Side-chain substitutions in a minibinder against Imm1

A histidine lies among aromatic and aliphatic side chains on the strands of immunity protein Imm1 from Streptomyces, offering a polar partner in otherwise greasy surroundings. A 78-residue minibinder is modelled against this surface. All structures here are computed, and every statement about binding is a prediction drawn from them, not a measurement.

The target sequence, possibly one domain of the protein, is: MSVVWAATALETGWFSGLERHSTVQDLEAHIKALRTGFDQGYLEIRRPDGDLPYLALGFKADRAVLHLFDNSGGVSLRVGDDPAAADAEVEVLIMDELHAFTGDFALFVDRAWSIVHDFAQTGTCGELGDWYEL

The starting binder is: MSREDELYRYAEELMEFLMREYDALVAAGYDPDDIEEVMEELLEEYRASGRMPPLYVIKFELRRRLRKLRREWEEENR

Computed backbone of the complex, before any changes:
């Protein structure tokens, strides 16, 4: 299964936006390396068949925020799965800057990865959860 | 309170944001003429649709379009 993605570079810690074409397993390995090496990262993921939809995954420590850029040009935030975190601000990496979000949109990184994996496999994953339109 | 007041405030913030992003994108190696063209296209699209997403979202879209334009140029000049 092929994916197209850009990510924080393991060598520099900077996001260049350079797209890579690989297996999903290569993408997973890159995320794991970012977690081990920098404890934060930012990635943009799409399928090879078009520029949209795509997911933007930003994380720091074990928390993540996920944006969906849909076929109509709309942007949404994935509503978080952890209501206990709803009253806490989280910061995640967006490109090269930490950006604050309310806990309403916080995911655990492993959960965010499972959503990305499902997206890569199905293209839409109609059951990706609840999305808050921006 | 009025929708016009909100749009005016947003327009000021957007212009400051775009000035900063222009400088950052030139520093990142993007062609200034392409940056200006894409910014103008995005503003017209947002104006025509009546939707004004948060500023950091506009940053996403701006960078994505510039990457696509760069890819197309590279493919044409191989």

The histidine is target H67, and the binder meets the site chiefly with its third helix. Each mutant is made from, and compared with, the best design so far, called the parent.

1. Y56E replaces a helix 3 tyrosine that hydrogen-bonds to target H67 and lies against H67, H99 and F101. Predicted affinity falls. The mutant cannot be placed reliably on the target, so its contacts are unknown, but a carboxylate is probably a poor replacement for a ring among these side chains.

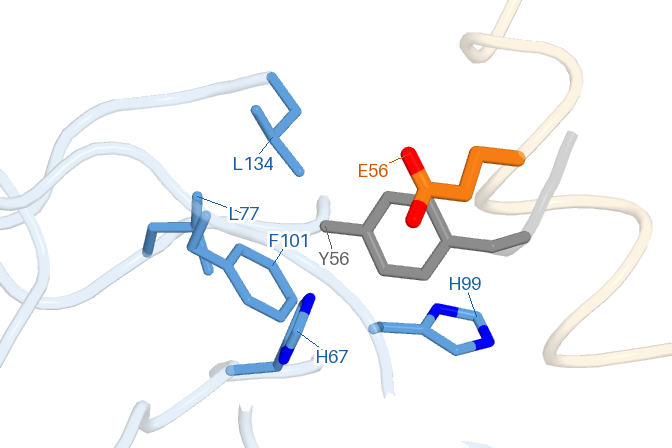
Y56E beside target H67, H99 and F101, with the old side chain gray, the new one orange and target residues blue. Dashes in these pictures mark polar contacts in a single prediction; the discussion ignores those that don't recur across predictions.

2. R64N shortens a helix 3 arginine that rests on target Y54. Predicted affinity is essentially unchanged, and the parent is kept. Asparagine still reaches Y54, suggesting that this contact needs neither length nor positive charge.

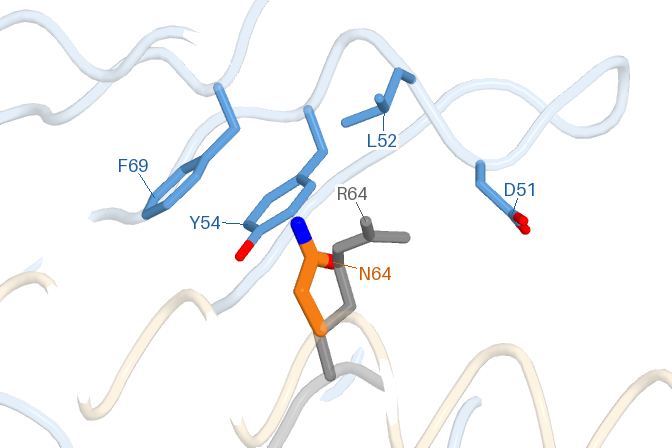
R64N with target D51, Y54 and F69.

3. Y56T puts a small, branched residue in place of the tyrosine that meets target H67, H99 and F101. The mutant is expected to be a weaker binder. No dependable pose emerges; threonine has a hydroxyl, but presumably holds it too near the backbone to serve as tyrosine's does.

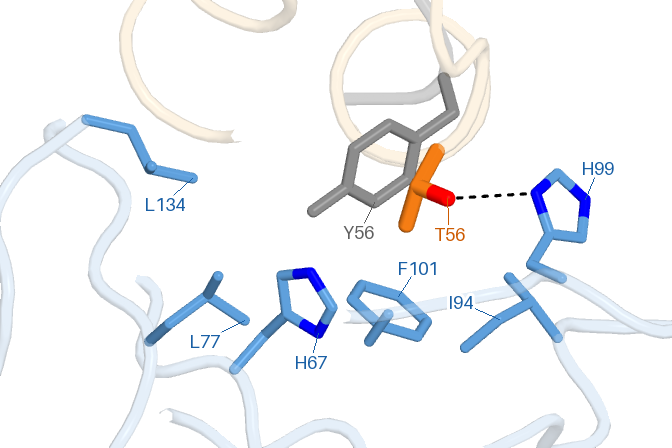
Y56T with target H67, I94, H99 and F101.

4. Y56N exchanges the same tyrosine, and its hydrogen bond to target H67, for a short amide. The result is a predicted loss. The placement is again uncertain, and hydrogen-bonding capacity alone seems unable to replace a long aromatic side chain.

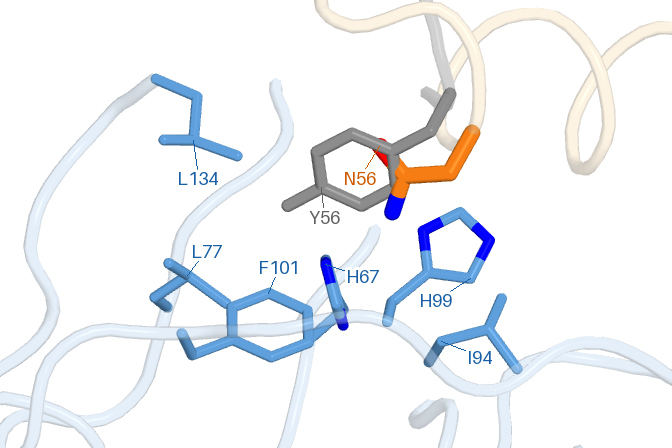
Y56N with target H67, L77, H99 and F101.

5. K59L alters a helix 3 lysine that leans on target M95 and forms a salt bridge with E97. Predicted affinity holds level, so the lysine stays. Leucine keeps the M95 contact without the bridge, which may be worth little or may be offset by a more hydrophobic neighbour for the methionine.

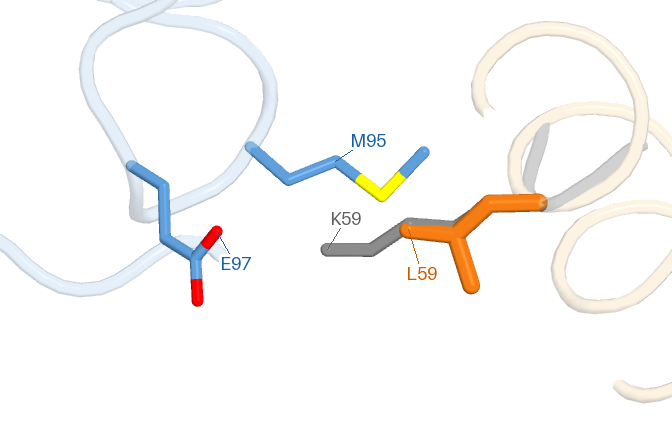
K59L with target M95 and E97.

6. K68E reverses the charge of a helix 3 lysine that touches and ion-pairs with target D51. This mutant is predicted to bind more weakly. Its position on the target is not resolved with confidence, but repulsion between the new glutamate and D51 is a likely cause.

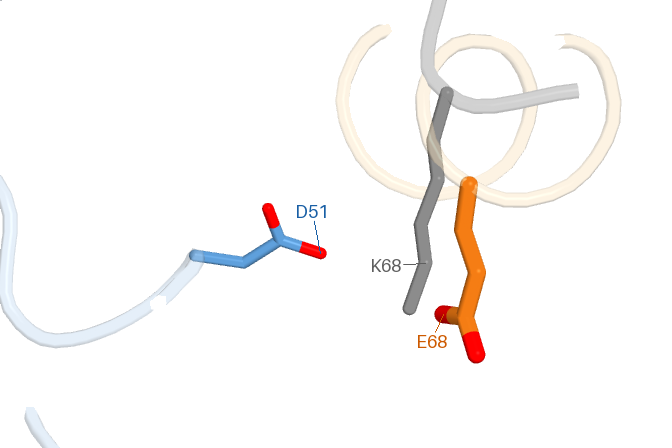
K68E with target D51.

7. R63Y introduces a ring where a helix 3 arginine lies against target M95. Predicted affinity rises, and the mutant becomes the parent. Tyrosine keeps the M95 contact, and aromatic faces generally pair well with methionine. Binder R64 also gains a salt bridge to target E44 and a hydrogen bond to the backbone of D51, while approaching the like-charged R46. The benefit could be local, indirect or both.

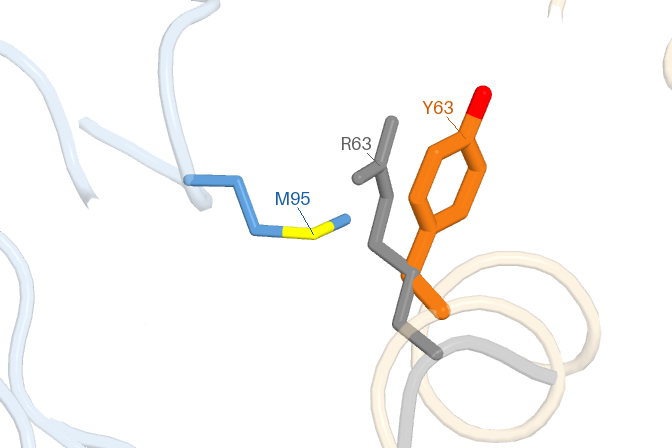
R63Y with target M95.

8. L69A trims a helix 3 leucine that has no persistent contact with the target. There is no appreciable predicted change, and the substitution is not retained. Alanine likewise stays clear of the target, consistent with a position outside the interface.

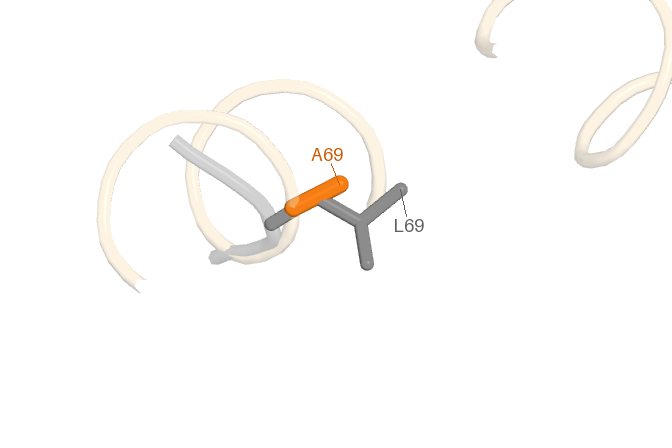
L69A, with no target residue near enough to be drawn.

9. Y30F removes the hydroxyl from a binder loop tyrosine that makes no lasting target contact. The mutant is expected to be a stronger binder, and Y30F is carried forward with R63Y. Phenylalanine makes no lasting contact either, and binder R67 loses its salt bridge to target E44. The contacts do not explain this result.

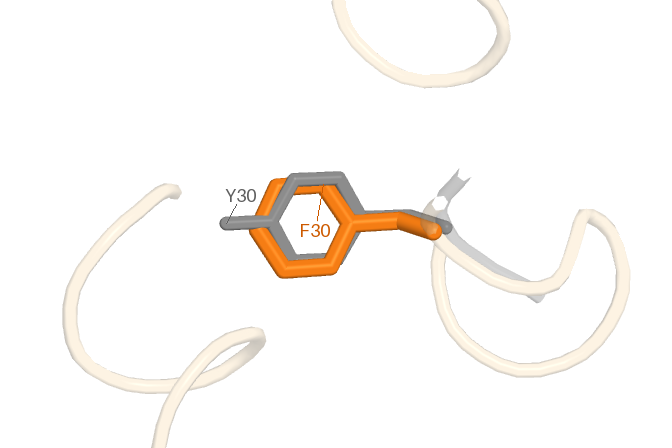
Y30F, which has no target residue within drawing range.

10. F60M changes a helix 3 phenylalanine seated among target Y42, A56, H67, F69 and I94. The predicted gain is large, and F60M joins the parent. Methionine retains these neighbours except A56. Since it adds no new partner, the likely advantage is fit: a flexible, nonpolar chain may settle into this pocket more easily than a rigid ring.

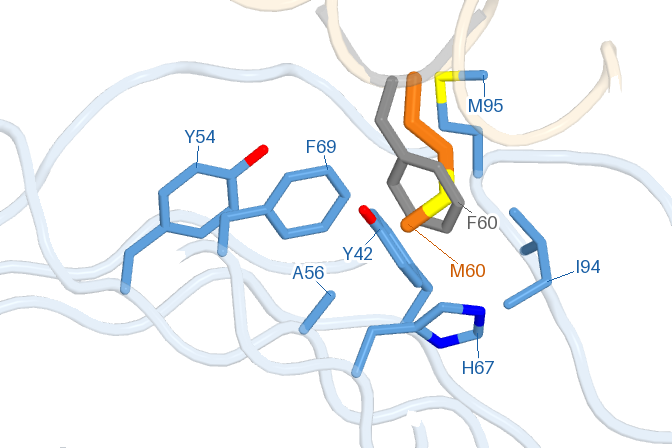
F60M among target Y42, A56, H67, F69 and I94.

11. Y56F deletes only the hydroxyl of the tyrosine that hydrogen-bonds to target H67 and contacts H67, H99 and F101. Predicted affinity decreases. The ring keeps its neighbours, but the hydrogen bond is gone. This close comparison suggests that the hydroxyl matters in its own right.

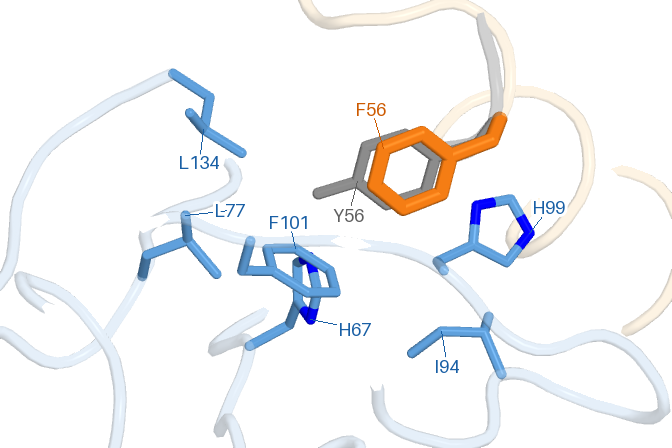
Y56F with target H67, H99 and F101.

12. R64D places an acid where the binder's arginine now bridges to target E44, rests on Y54 and sits close to R46. The mutant is predicted to bind more weakly. Aspartate loses the Y54 contact and lies near E44, while binder R71 loses a hydrogen bond to the backbone of target G17. Because neutral asparagine was tolerated in an earlier parent, repulsion is a likelier cause than the missing arginine.

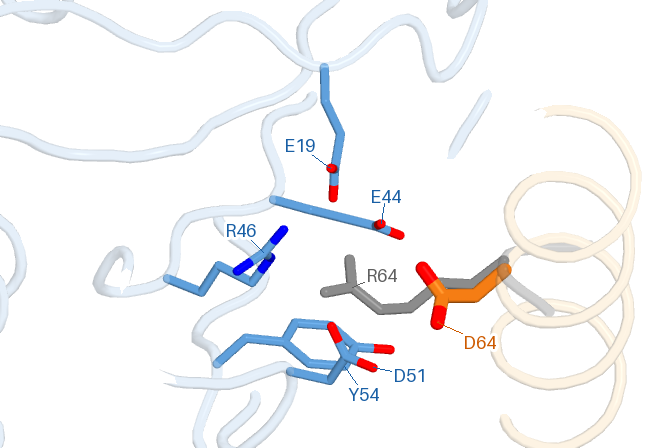
R64D with target E44, R46 and Y54.

13. R67K keeps the charge of a helix 3 arginine that lies against target F15. Predicted affinity falls. Lysine hydrogen-bonds to the F15 backbone in place of that packing, and binder K68 no longer nestles against target D51. The broad, flat guanidinium group may suit this loop better than a compact amine does.

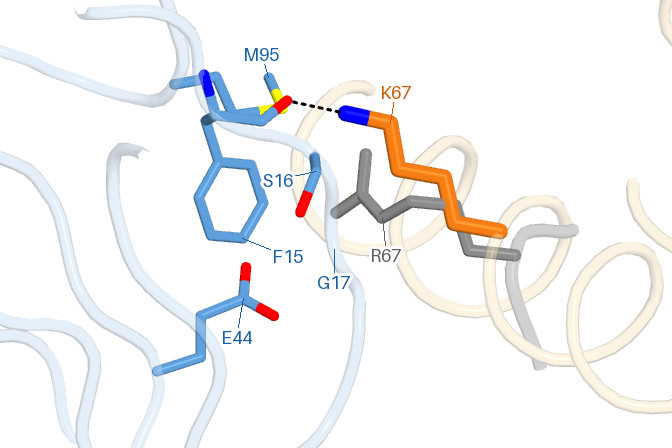
R67K with target F15, S16 and G17.

14. E61M replaces a helix 3 glutamate that touches target F69. The mutant and parent are predicted to bind about equally, so glutamate remains. Methionine makes the same contact, and its greater hydrophobicity appears to add little here.

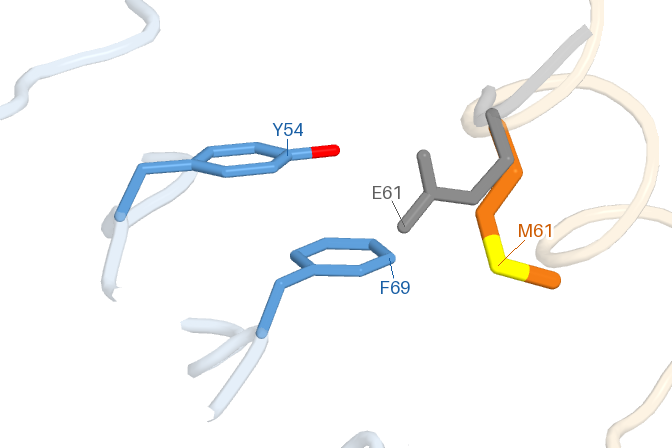
E61M with target Y54 and F69.

15. R51F changes a binder loop arginine that, in the current parent, hydrogen-bonds to the side chain and backbone of target S72, lies along G73 and G74, and ion-pairs with E133. A predicted loss follows. Phenylalanine covers the glycines but makes none of the polar contacts, which probably accounts for the result. Elsewhere, binder E61 and R64 gain hydrogen bonds to target Y54 and the D51 backbone, respectively, while binder K68 loses its packing against D51.

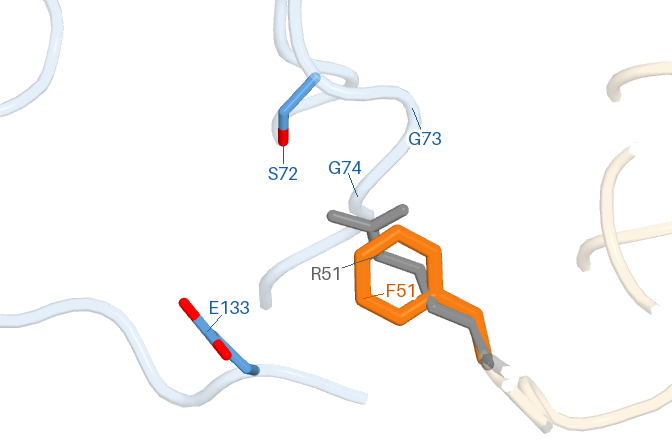
R51F with target S72, G73, G74 and E133.

16. M60K brings a charge to the position where methionine contacts target Y42, H67, F69 and I94. The mutant is expected to be a weaker binder. Lysine nonetheless hydrogen-bonds to target Y42 and Y54, forms a salt bridge with E44, and adds packing against Y54 and M95, though it leaves H67. Binder E61 gains a hydrogen bond to target Y54, while binder R71 loses its bond to the G17 backbone and its packing against E19. The new polar contacts probably fail to repay the cost of stripping water from a charge in a largely nonpolar pocket.

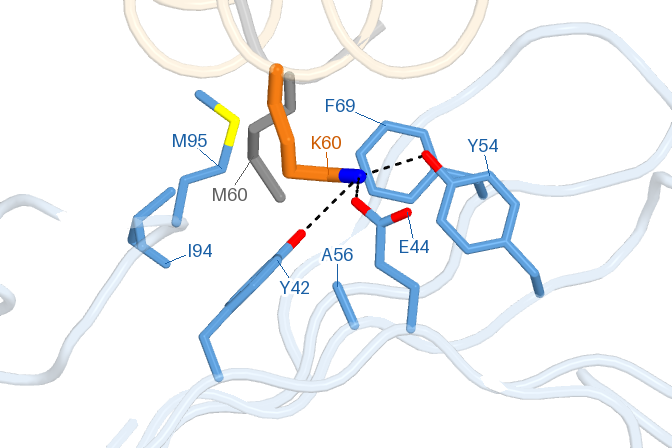
M60K among target Y42, E44, Y54, F69 and I94.

17. R64A cuts back the arginine that pairs with target E44, contacts Y54 and lies near R46. Predicted affinity scarcely moves, and the parent stands. Alanine only grazes E44 and Y54. The arginine's attraction to E44 may be offset by repulsion from R46, which would explain why neutral residues are tolerated. This also cautions against crediting the predicted gain from R63Y to that salt bridge.

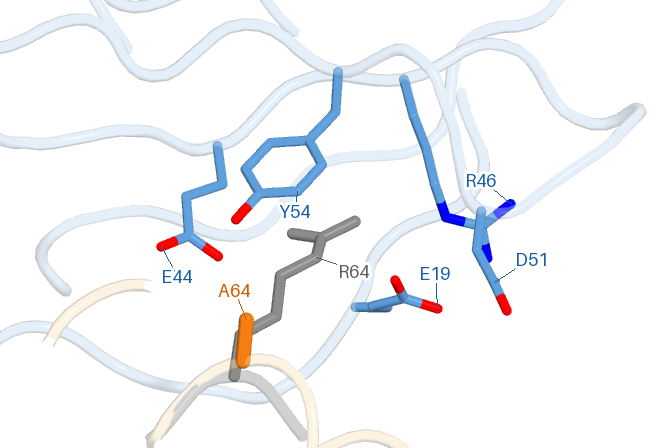
R64A with target E44, R46 and Y54.

18. Y56S substitutes a small alcohol for the tyrosine engaged with target H67, H99 and F101. Predicted affinity decreases. Serine just brushes H99. Binder R51 loses its hydrogen bonds to target S72 and its contact with G73, although binder R64 gains a bond to the backbone of target D51. Taken with the other substitutions here, this implies that both the ring and the hydroxyl at its tip are needed.

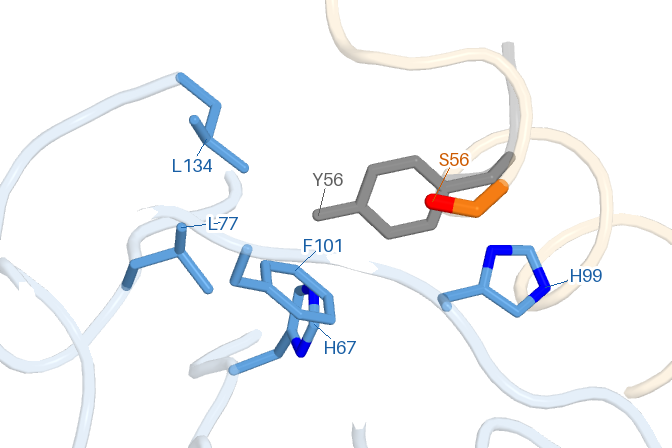
Y56S with target H67, H99 and F101.

The best design is Y30F+F60M+R63Y. It is predicted to bind far more tightly than the starting binder, and its interface is modelled with confidence.

Its sequence is: MSREDELYRYAEELMEFLMREYDALVAAGFDPDDIEEVMEELLEEYRASGRMPPLYVIKMELYRRLRKLRREWEEENR

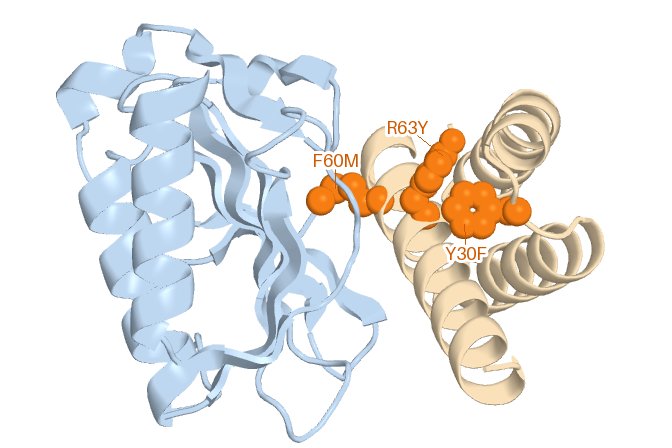
The final complex, with the target pale blue, the binder pale orange and the side chains that differ from the start shown as orange spheres.

The predictions favor an interface centred on binder positions 56 and 60. Position 56 calls for tyrosine, with its ring against target H67, H99 and F101 and its hydroxyl bonded to H67; every replacement tried brings a predicted loss. At position 60, flexible, uncharged methionine suits the pocket of target Y42, H67, F69 and I94 better than phenylalanine or lysine. Tyrosine is preferred to arginine at binder position 63, beside target M95, and phenylalanine to tyrosine at position 30, for reasons the contacts leave open.

Around this centre, the models favor basic binder residues: arginine at 51 for target S72 and E133, arginine rather than lysine at 67 for target F15, and lysine at 68 for target D51. Binder positions 59, 61 and 69 tolerate the substitutions tried, and 64 accepts small neutral residues. The changes to avoid, on these predictions, are acids at 64 or 68 facing the target's carboxylates, a positive charge in the pocket at 60, and the loss of polar groups at 51 or 56, even when packing is preserved.